GreA is a bacterial transcription elongation factor that helps stalled RNA polymerase resume work by stimulating cleavage of the transcript. The site considered here is a patch of strands and loops, where exposed hydrophobic side chains lie among charged ones, with the target's helices alongside.

Target sequence: MVNDKVLLTEEGYKKLVEELKYLKEVKKKEVAERIAEARSMGDLSENSEYHAAKEEMAHVEDRIRTLENLLDNAEIIDTSSLDLDKVVVGVTVTLKDLNRGKVKKYTLVGNHEEVDIYSGKISTDSSLGKAILGKSVGDIVEFVSPSGKLMRYEIMEISLG

Starting design, a helical minibinder of 63 residues: QNDYGIKEEEIELLKREVTEVYGVPYGEEMLRFLKILMYMYKDVNPRFYYLLKKLYDRVEADQ

Structure prediction before any mutation:
């Protein structure tokens, strides 16, 4: 399958649009003030505060370009018509860790920028995300983690959140 | 103290989740991953921020 678009949930799209707006309207201004303040404080022997603020501005501008390109190529997944028979981007999956007996929910997102360990959002590029994509309730998935351990999960439920 | 009563077990569970579930290798990649999360939660969830920081400092010290 050839895919020229970045797949995002509606929530993910909105969050990235809000981040882009924040960077353009607030963060750039804050960093520009740091640059101006560092210059006005007179000469520092290394000018370290000025250089740090300039580096941060460069990172902010790079992040803005990245988000603009990503959003220009975004396709929003219509979650209202999702078939919950299989794991696809946008669903929440309840998994049982068969090695430890513990159950946890993860939401599958389509892009690295949506990843959030606190809310359990994993990307399709992650070890677990790759393993569960396309699977159904009752399926057992296995993969090897970066530490070399064999991970085993059972899909208990597919839901919208 | 390091505030919020964070236990060693929690730090280990976080490390395991990052490496085994999220697929982020221990080392420089984990530092970058944690830094992004620390930025996101610094003023939002202080306890989670300090948990992230505990792991971050451990990984950084091992580099």
């Amino acid at each position: 399958m050839v895919n020229d678009k970045v797949l995002l949930t509606e929530e993910g799209y909105k969050k990235l649009v809000e981040e882009l707006k924040y960077l353009k309207e607030v963060k750039k201004k804050e960093v520009a003030e740091r640059i101006a303040e560092a210059r006005s404080m007179g000469d520092l022997s290394e000018n370290s505060e000025y250089h740090a603020a300039k580096e941060e501005m460069a990172h902010v501008e790079d992040r803005i370009r990245t988000l603009e390109n990503l959003l220009d190529n975004a396709e929003i997944i219509d979650t209202s018509s999702l078939d919950l028979d299989k794991v696809v981007v946008g669903v929440t999956v309840t998994l049982k860790d068969l090695n430890r007996g513990k159950v946890k929910k993860y939401t599958l997102v389509g892009n690295h920028e949506e990843v959030d360990i606190y809310s359990g959002k994993i990307s399709t590029d992650s070890s677990l995300g790759k393993a569960i994509l396309g699977k159904s309730v009752g399926d057992i998935v296995e993969f090897v983690s970066p530490s070399g351990k064999l991970m085993r999960y059972e899909i208990m439920e597919i839901s919208l959140g | 103290q390091n505030d919020y009563g964070i236990k060693e077990e929690e730090i280990e569970l976080l490390k395991r989740e990052v490496t085994e579930v999220y697929g982020v290798p221990y080392g420089e990649e984990m530092l970058r991953f944690l830094k992004i999360l620390m930025y996101m939660y610094k003023d939002v969830n202080p306890r989670f921020y300090y948990l992230l920081k505990k792991l971050y400092d451990r990984v950084e010290a091992d580099q």

All structures and outcomes here are computed rather than measured, and each change in binding reflects how a prediction rates that mutant's interface.

At the start, binder helix 1 lies against the target's strands, reaching K104, Y106 and I122, while helices 2 and 3 meet the target loop from V115 to Y118. Each mutant is made from the working design, the best so far, and compared with it.

## E17Q with V18M

Together, these helix 1 mutations rank far worse, and we keep the starting design. Binder E17 forms a salt bridge with target K104, hydrogen-bonds to Y106 and rests against Y106 and I117, whereas binder V18 only grazes I117. The mutant has no reliable pose. Losing the charge is a plausible cause, but the bulkier methionine could also contribute.

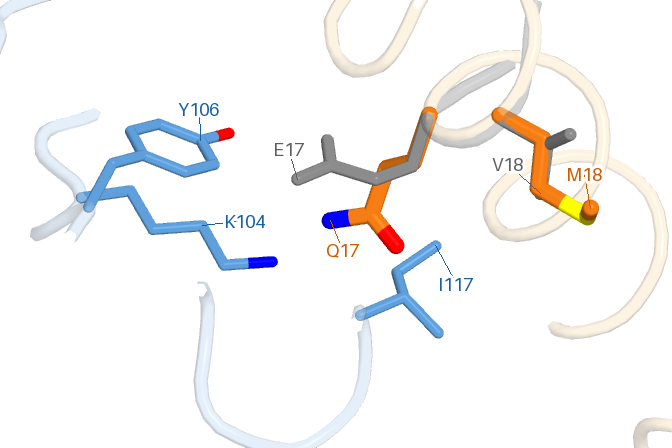
E17Q and V18M laid onto the earlier pose, with old side chains gray, new ones orange, and target K104, Y106 and I117 blue. Dashes in these pictures mark polar contacts in a single prediction; the description keeps to bonds found in a majority of the models.

## L13E

L13E, also in helix 1, ranks better and becomes the working design. The leucine has no steady partner, while the glutamate forms a salt bridge with target R100, so an acid seems to suit this basic edge of the site. Binder E20 also gains hydrogen bonds to target S145 and S147, although binder V21 and F33 lose some packing.

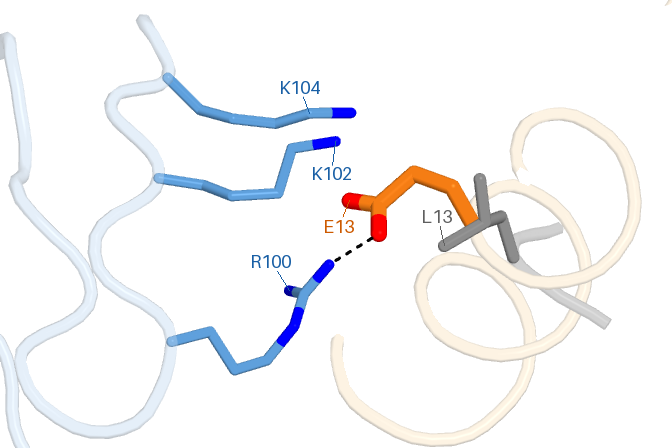
L13E beside target R100, K102 and K104.

## E17I

With E17I we expect a weaker binder, so the glutamate stays. Isoleucine can neither pair with target K104 nor hydrogen-bond to Y106, and it only brushes K104 and I117. Binder E20 loses its new hydrogen bonds too. Hydrophobic bulk appears to be a poor substitute for the carboxylate.

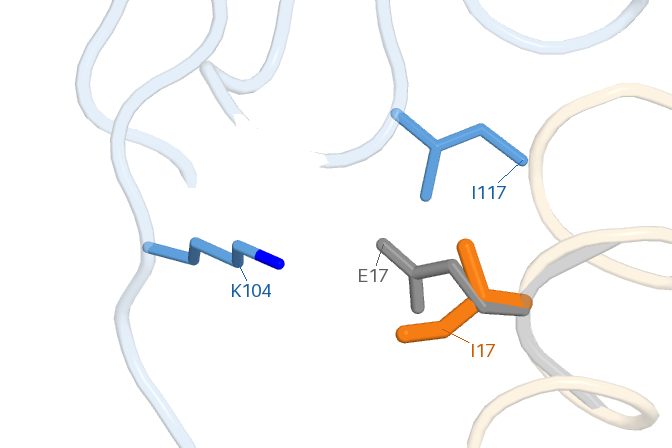
E17I near target K104 and I117, with the old binder laid onto the new pose.

## E17T

E17T ranks lower than the working design. Threonine still sits against target I117, but the links to K104 and Y106 disappear. Its uncharged hydroxyl is probably too close to the backbone to reach the glutamate's partners.

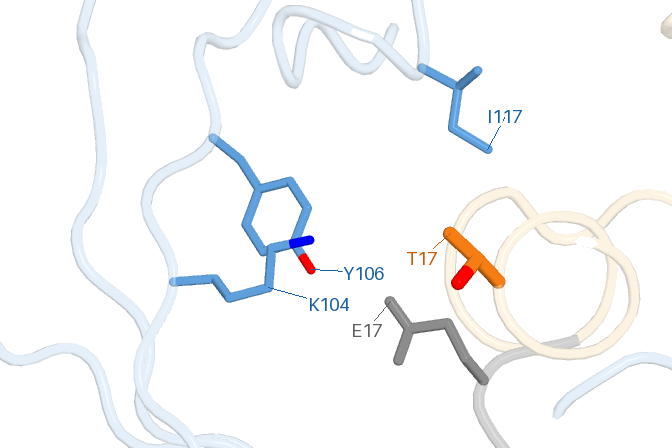
E17T with target K104, Y106 and I117.

## R16H with M40K

The pair R16H and M40K ranks higher, and both are carried forward. In helix 1, histidine keeps the arginine's packing against target R100 and replaces a close approach of like charges with a hydrogen bond. In helix 2, a methionine with no lasting contact gives way to a lysine that pairs with target D116, albeit near the like charge of target R63. Binder Y39 also engages target E55 and E56. Either mutation could explain the gain, and this mutant cannot separate them.

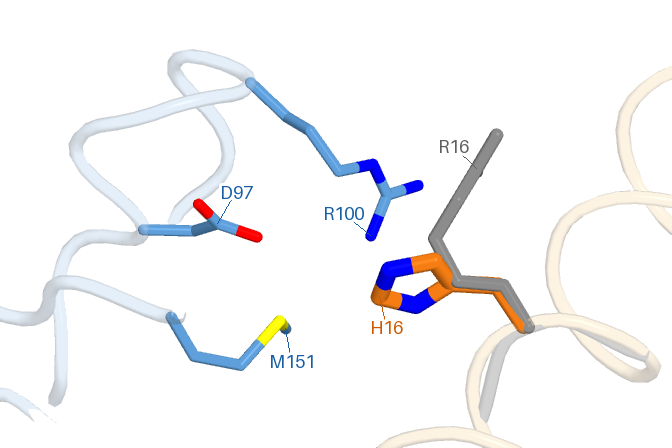
R16H near target D97, R100 and M151, with the old binder laid onto the new pose.

## I36F with L37Q

Combining I36F and L37Q in helix 2 leaves the ranking about the same, and neither is kept. Position 36 shifts its packing from target H59 to E113. Where the leucine simply rests on target I117, glutamine hydrogen-bonds to the backbone of V115 and I117 and lies against D116 and I117. Binder Y39, however, lets go of target E55 and E56, so gains and losses may cancel.

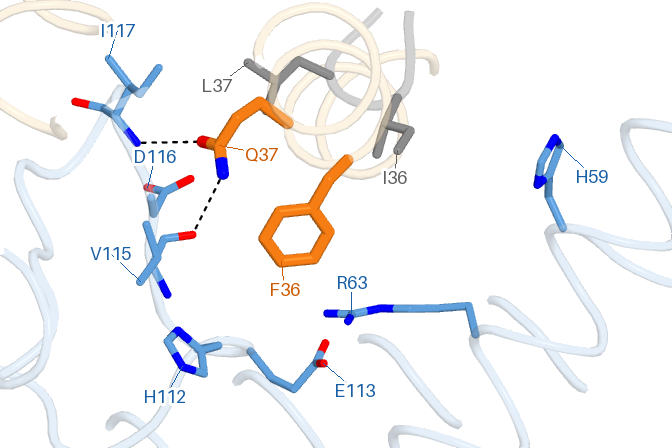
I36F and L37Q among target H59, E113, V115, D116 and I117.

## I36F

On its own, I36F ranks worse. The isoleucine's contact with target H59 goes, the ring finds no steady replacement, and binder Y39 again loses target E55 and E56. This suggests that L37Q offsets a cost of the phenylalanine in the previous mutant, though it does not tell us what L37Q would do alone.

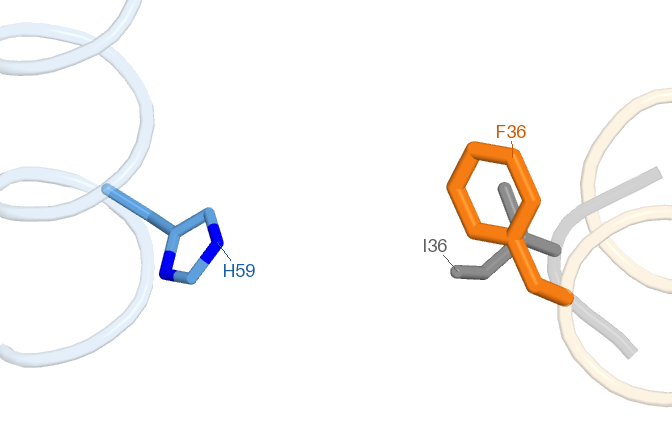
I36F beside target H59.

## E17K

E17K is expected to be a far weaker binder. Lysine retains packing on target I117 but loses the salt bridge to K104 and the hydrogen bond to Y106. Bringing a positive charge toward target K104 may explain why the drop is larger than with neutral isoleucine or threonine.

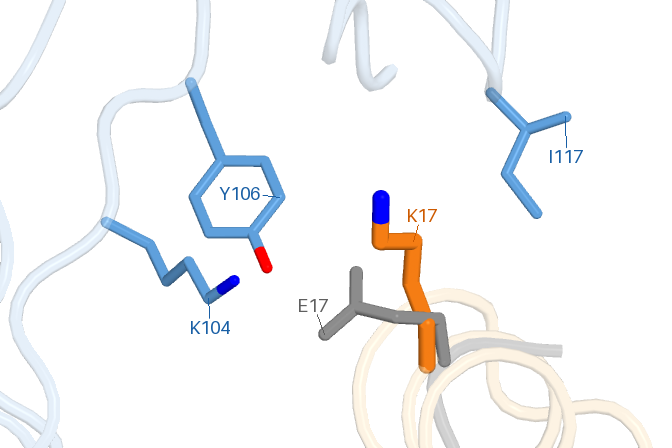
E17K with target K104, Y106 and I117.

## D43A

The helix 2 mutation D43A ranks about level with the working design and is not adopted. The aspartate pairs with target K27 but also sits near target E30, so attraction and repulsion may roughly balance. Alanine only skims K27 and the target's own Y22. Elsewhere, binder V44 gains contact with that tyrosine, while binder K40 loses its salt bridge.

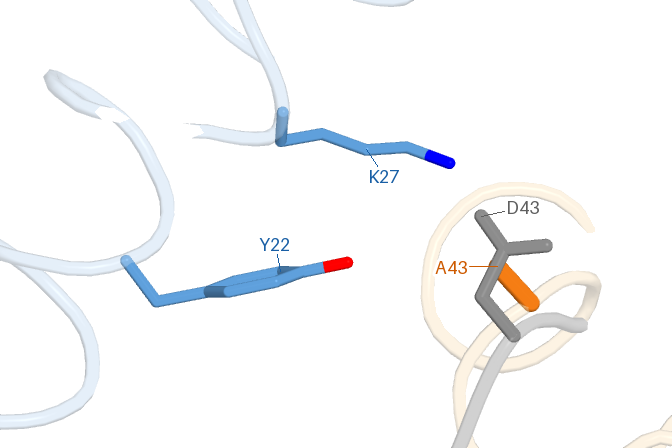
D43A beside target Y22 and K27.

## H16Q with N45Y

The mutant carrying H16Q and N45Y ranks lower. Glutamine keeps the histidine's hydrogen bond to target R100 but not its packing. In the loop after helix 2, tyrosine does the reverse, keeping the asparagine's packing on target Y118 but not its hydrogen bond. Binder E13 also loses salt bridges to target R100 and K104. The cost cannot be assigned to either mutation alone.

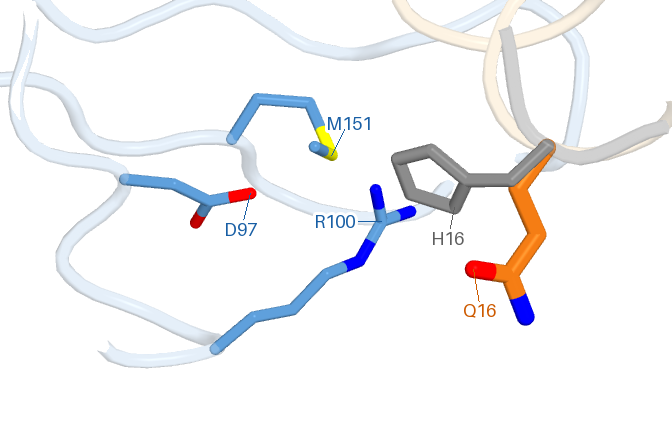
H16Q with target D97, R100 and M151.

## H16R

H16R, which restores the starting arginine, ranks better and is kept. The local contacts do not explain this well, since the hydrogen bond to target R100 gives way to neighbouring like charges while the packing persists. Binder P25 and Y41 gain contacts with target P146 and D116 respectively, but others are lost.

The working design now differs from the L13E mutant only by M40K. The earlier joint gain can therefore be credited to the lysine, with the histidine holding it back.

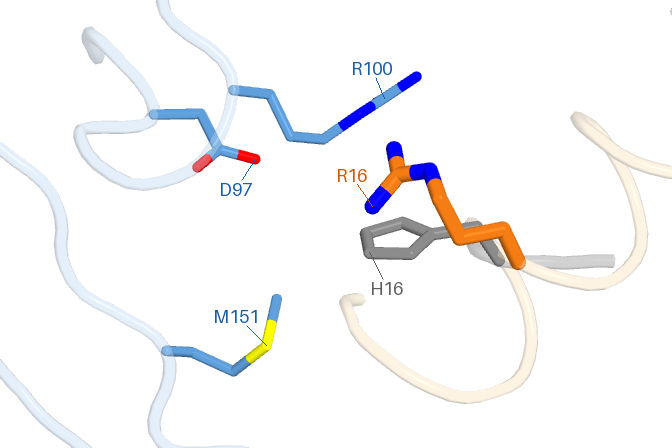
H16R with target D97, R100 and M151.

## Y22W

Y22W, in binder helix 1, ranks far lower. The tyrosine nestles among target V115, I117, K121 and I122 and hydrogen-bonds to the K121 backbone. Tryptophan keeps much of that packing but loses K121 and reaches target S123 and S126. Binder V21 gains backbone hydrogen bonds, while binder E20 loses target S145 and S147. The larger ring probably shifts how the helix sits.

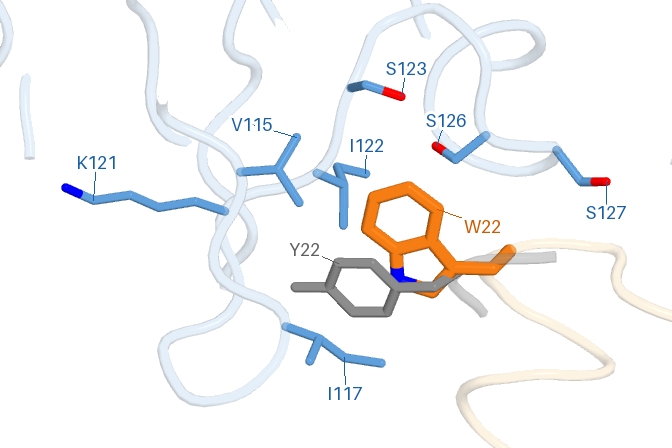
Y22W among target V115, I117, K121, I122, S123 and S126.

## Y39D

The prediction for Y39D in helix 2 is a weaker binder. The tyrosine lies against E56 and H59 on a target helix, whereas aspartate makes no stable contact, and binder D43 loses its salt bridge to target K27. A short acid seems ill suited to a surface that already carries glutamates.

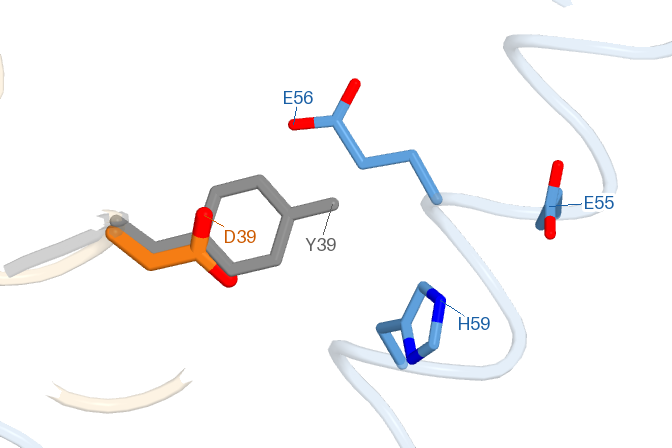
Y39D near target E55, E56 and H59.

## E20D with Y39E

E20D and Y39E together rank worse. In helix 1, aspartate preserves the glutamate's contacts with target S145, S147 and M151 and adds a salt bridge to K149. Binder E39, like the aspartate tried there, loses the tyrosine's hold on target E56 and H59. That makes Y39E the likelier cause, although E20D is not tested alone.

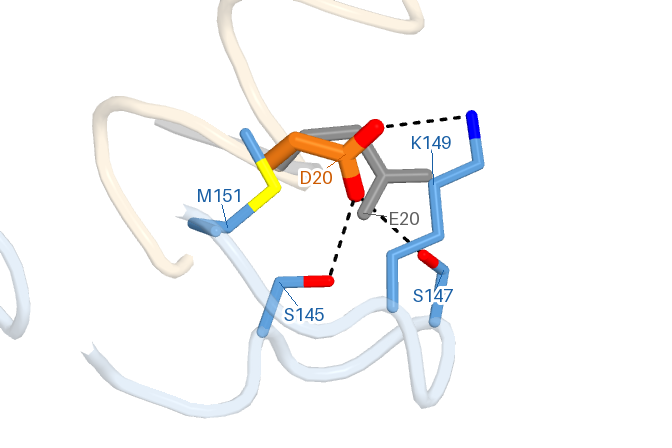
E20D with target S145, S147, K149 and M151.

## G23I

G23I, in the loop after helix 1, ranks far worse. Isoleucine makes fuller contact with target P146 than glycine does, but binder P25 loses that same proline, and binder E20 and Y41 lose packing on target M151 and D116 respectively. Glycine may permit a turn that a branched residue cannot easily adopt.

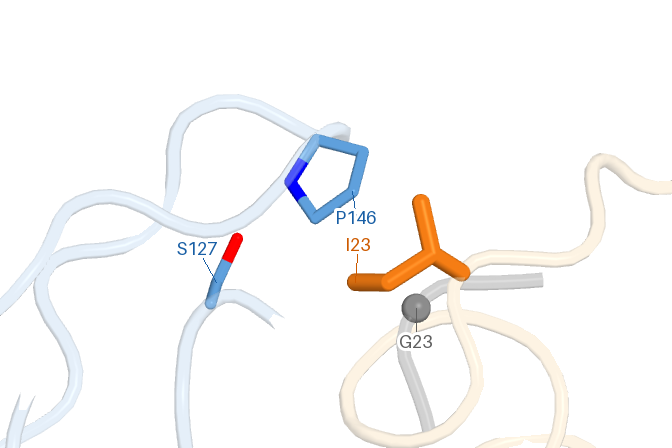
G23I beside target S127 and P146.

## E20K with K40Y

With E20K and K40Y, the design is expected to be a much weaker binder. It cannot be placed reliably, so we can only consider what is removed: the glutamate that hydrogen-bonds to target S145 and S147, and the lysine that pairs with target D116. Either loss, or both, could be responsible.

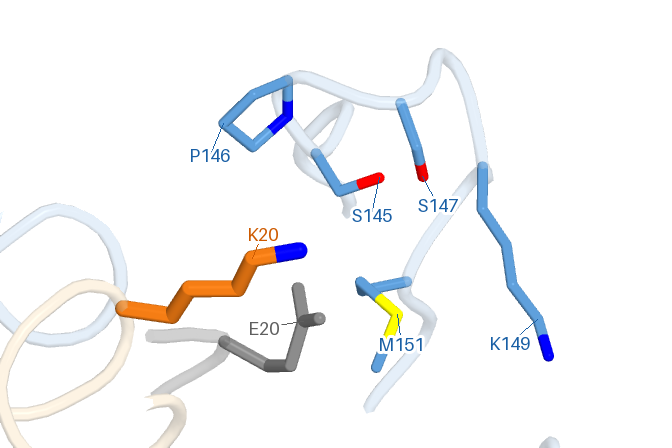
E20K with target S145, P146, S147, K149 and M151.

## R16K

R16K ranks lower, so arginine stays. Lysine keeps the charge but loses the packing against target R100, and binder E20 loses its hydrogen bonds to target S145 and S147. The flat guanidinium group, which can stack against another arginine, may matter more here than the charge.

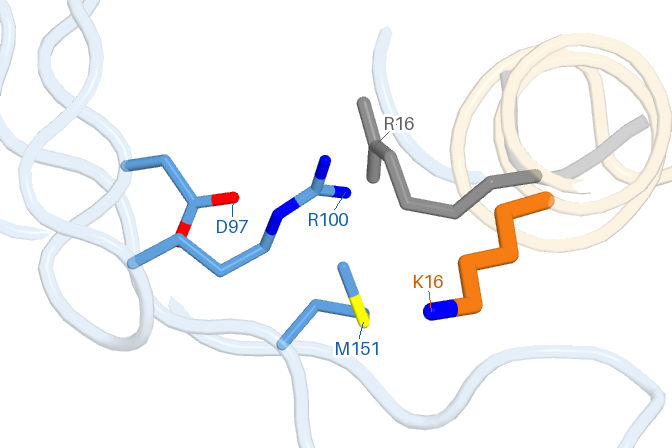
R16K with target D97, R100 and M151.

## What GreA wants from a binder

The best design overall is the working design reached with H16R. It carries L13E and M40K, ranks far better than the start, and has a confidently predicted interface.

Its sequence: QNDYGIKEEEIEELKREVTEVYGVPYGEEMLRFLKILMYKYKDVNPRFYYLLKKLYDRVEADQ

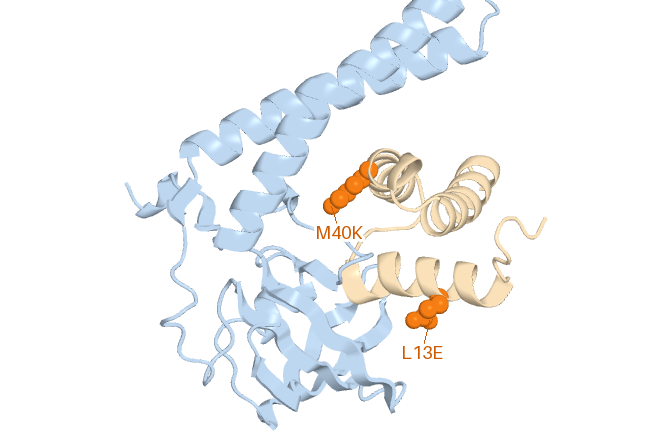
The whole final complex, with the target pale blue, the binder pale orange, and the L13E and M40K side chains as orange spheres.

On binder helix 1, the predictions favor acids facing the target's basic residues: E13 for target R100, and especially E17 for target K104 and Y106. They prefer arginine at binder position 16 to histidine or lysine, tyrosine at 22 for the hydrophobic patch around target I117, and glycine at 23. Binder E20 supplies hydrogen bonds to target S145 and S147, though its contribution is not isolated.

On helix 2, they favor isoleucine at 36 and tyrosine at 39 against target H59, and lysine at 40 opposite target D116. Binder Y41, N45 and F48 meet target Y118 but are not tested individually, while position 43 tolerates alanine.

The changes to avoid, by these predictions, are removing or reversing the charge at binder position 17, adding bulk at 22 or 23, using phenylalanine alone at 36, and putting an acid at 39.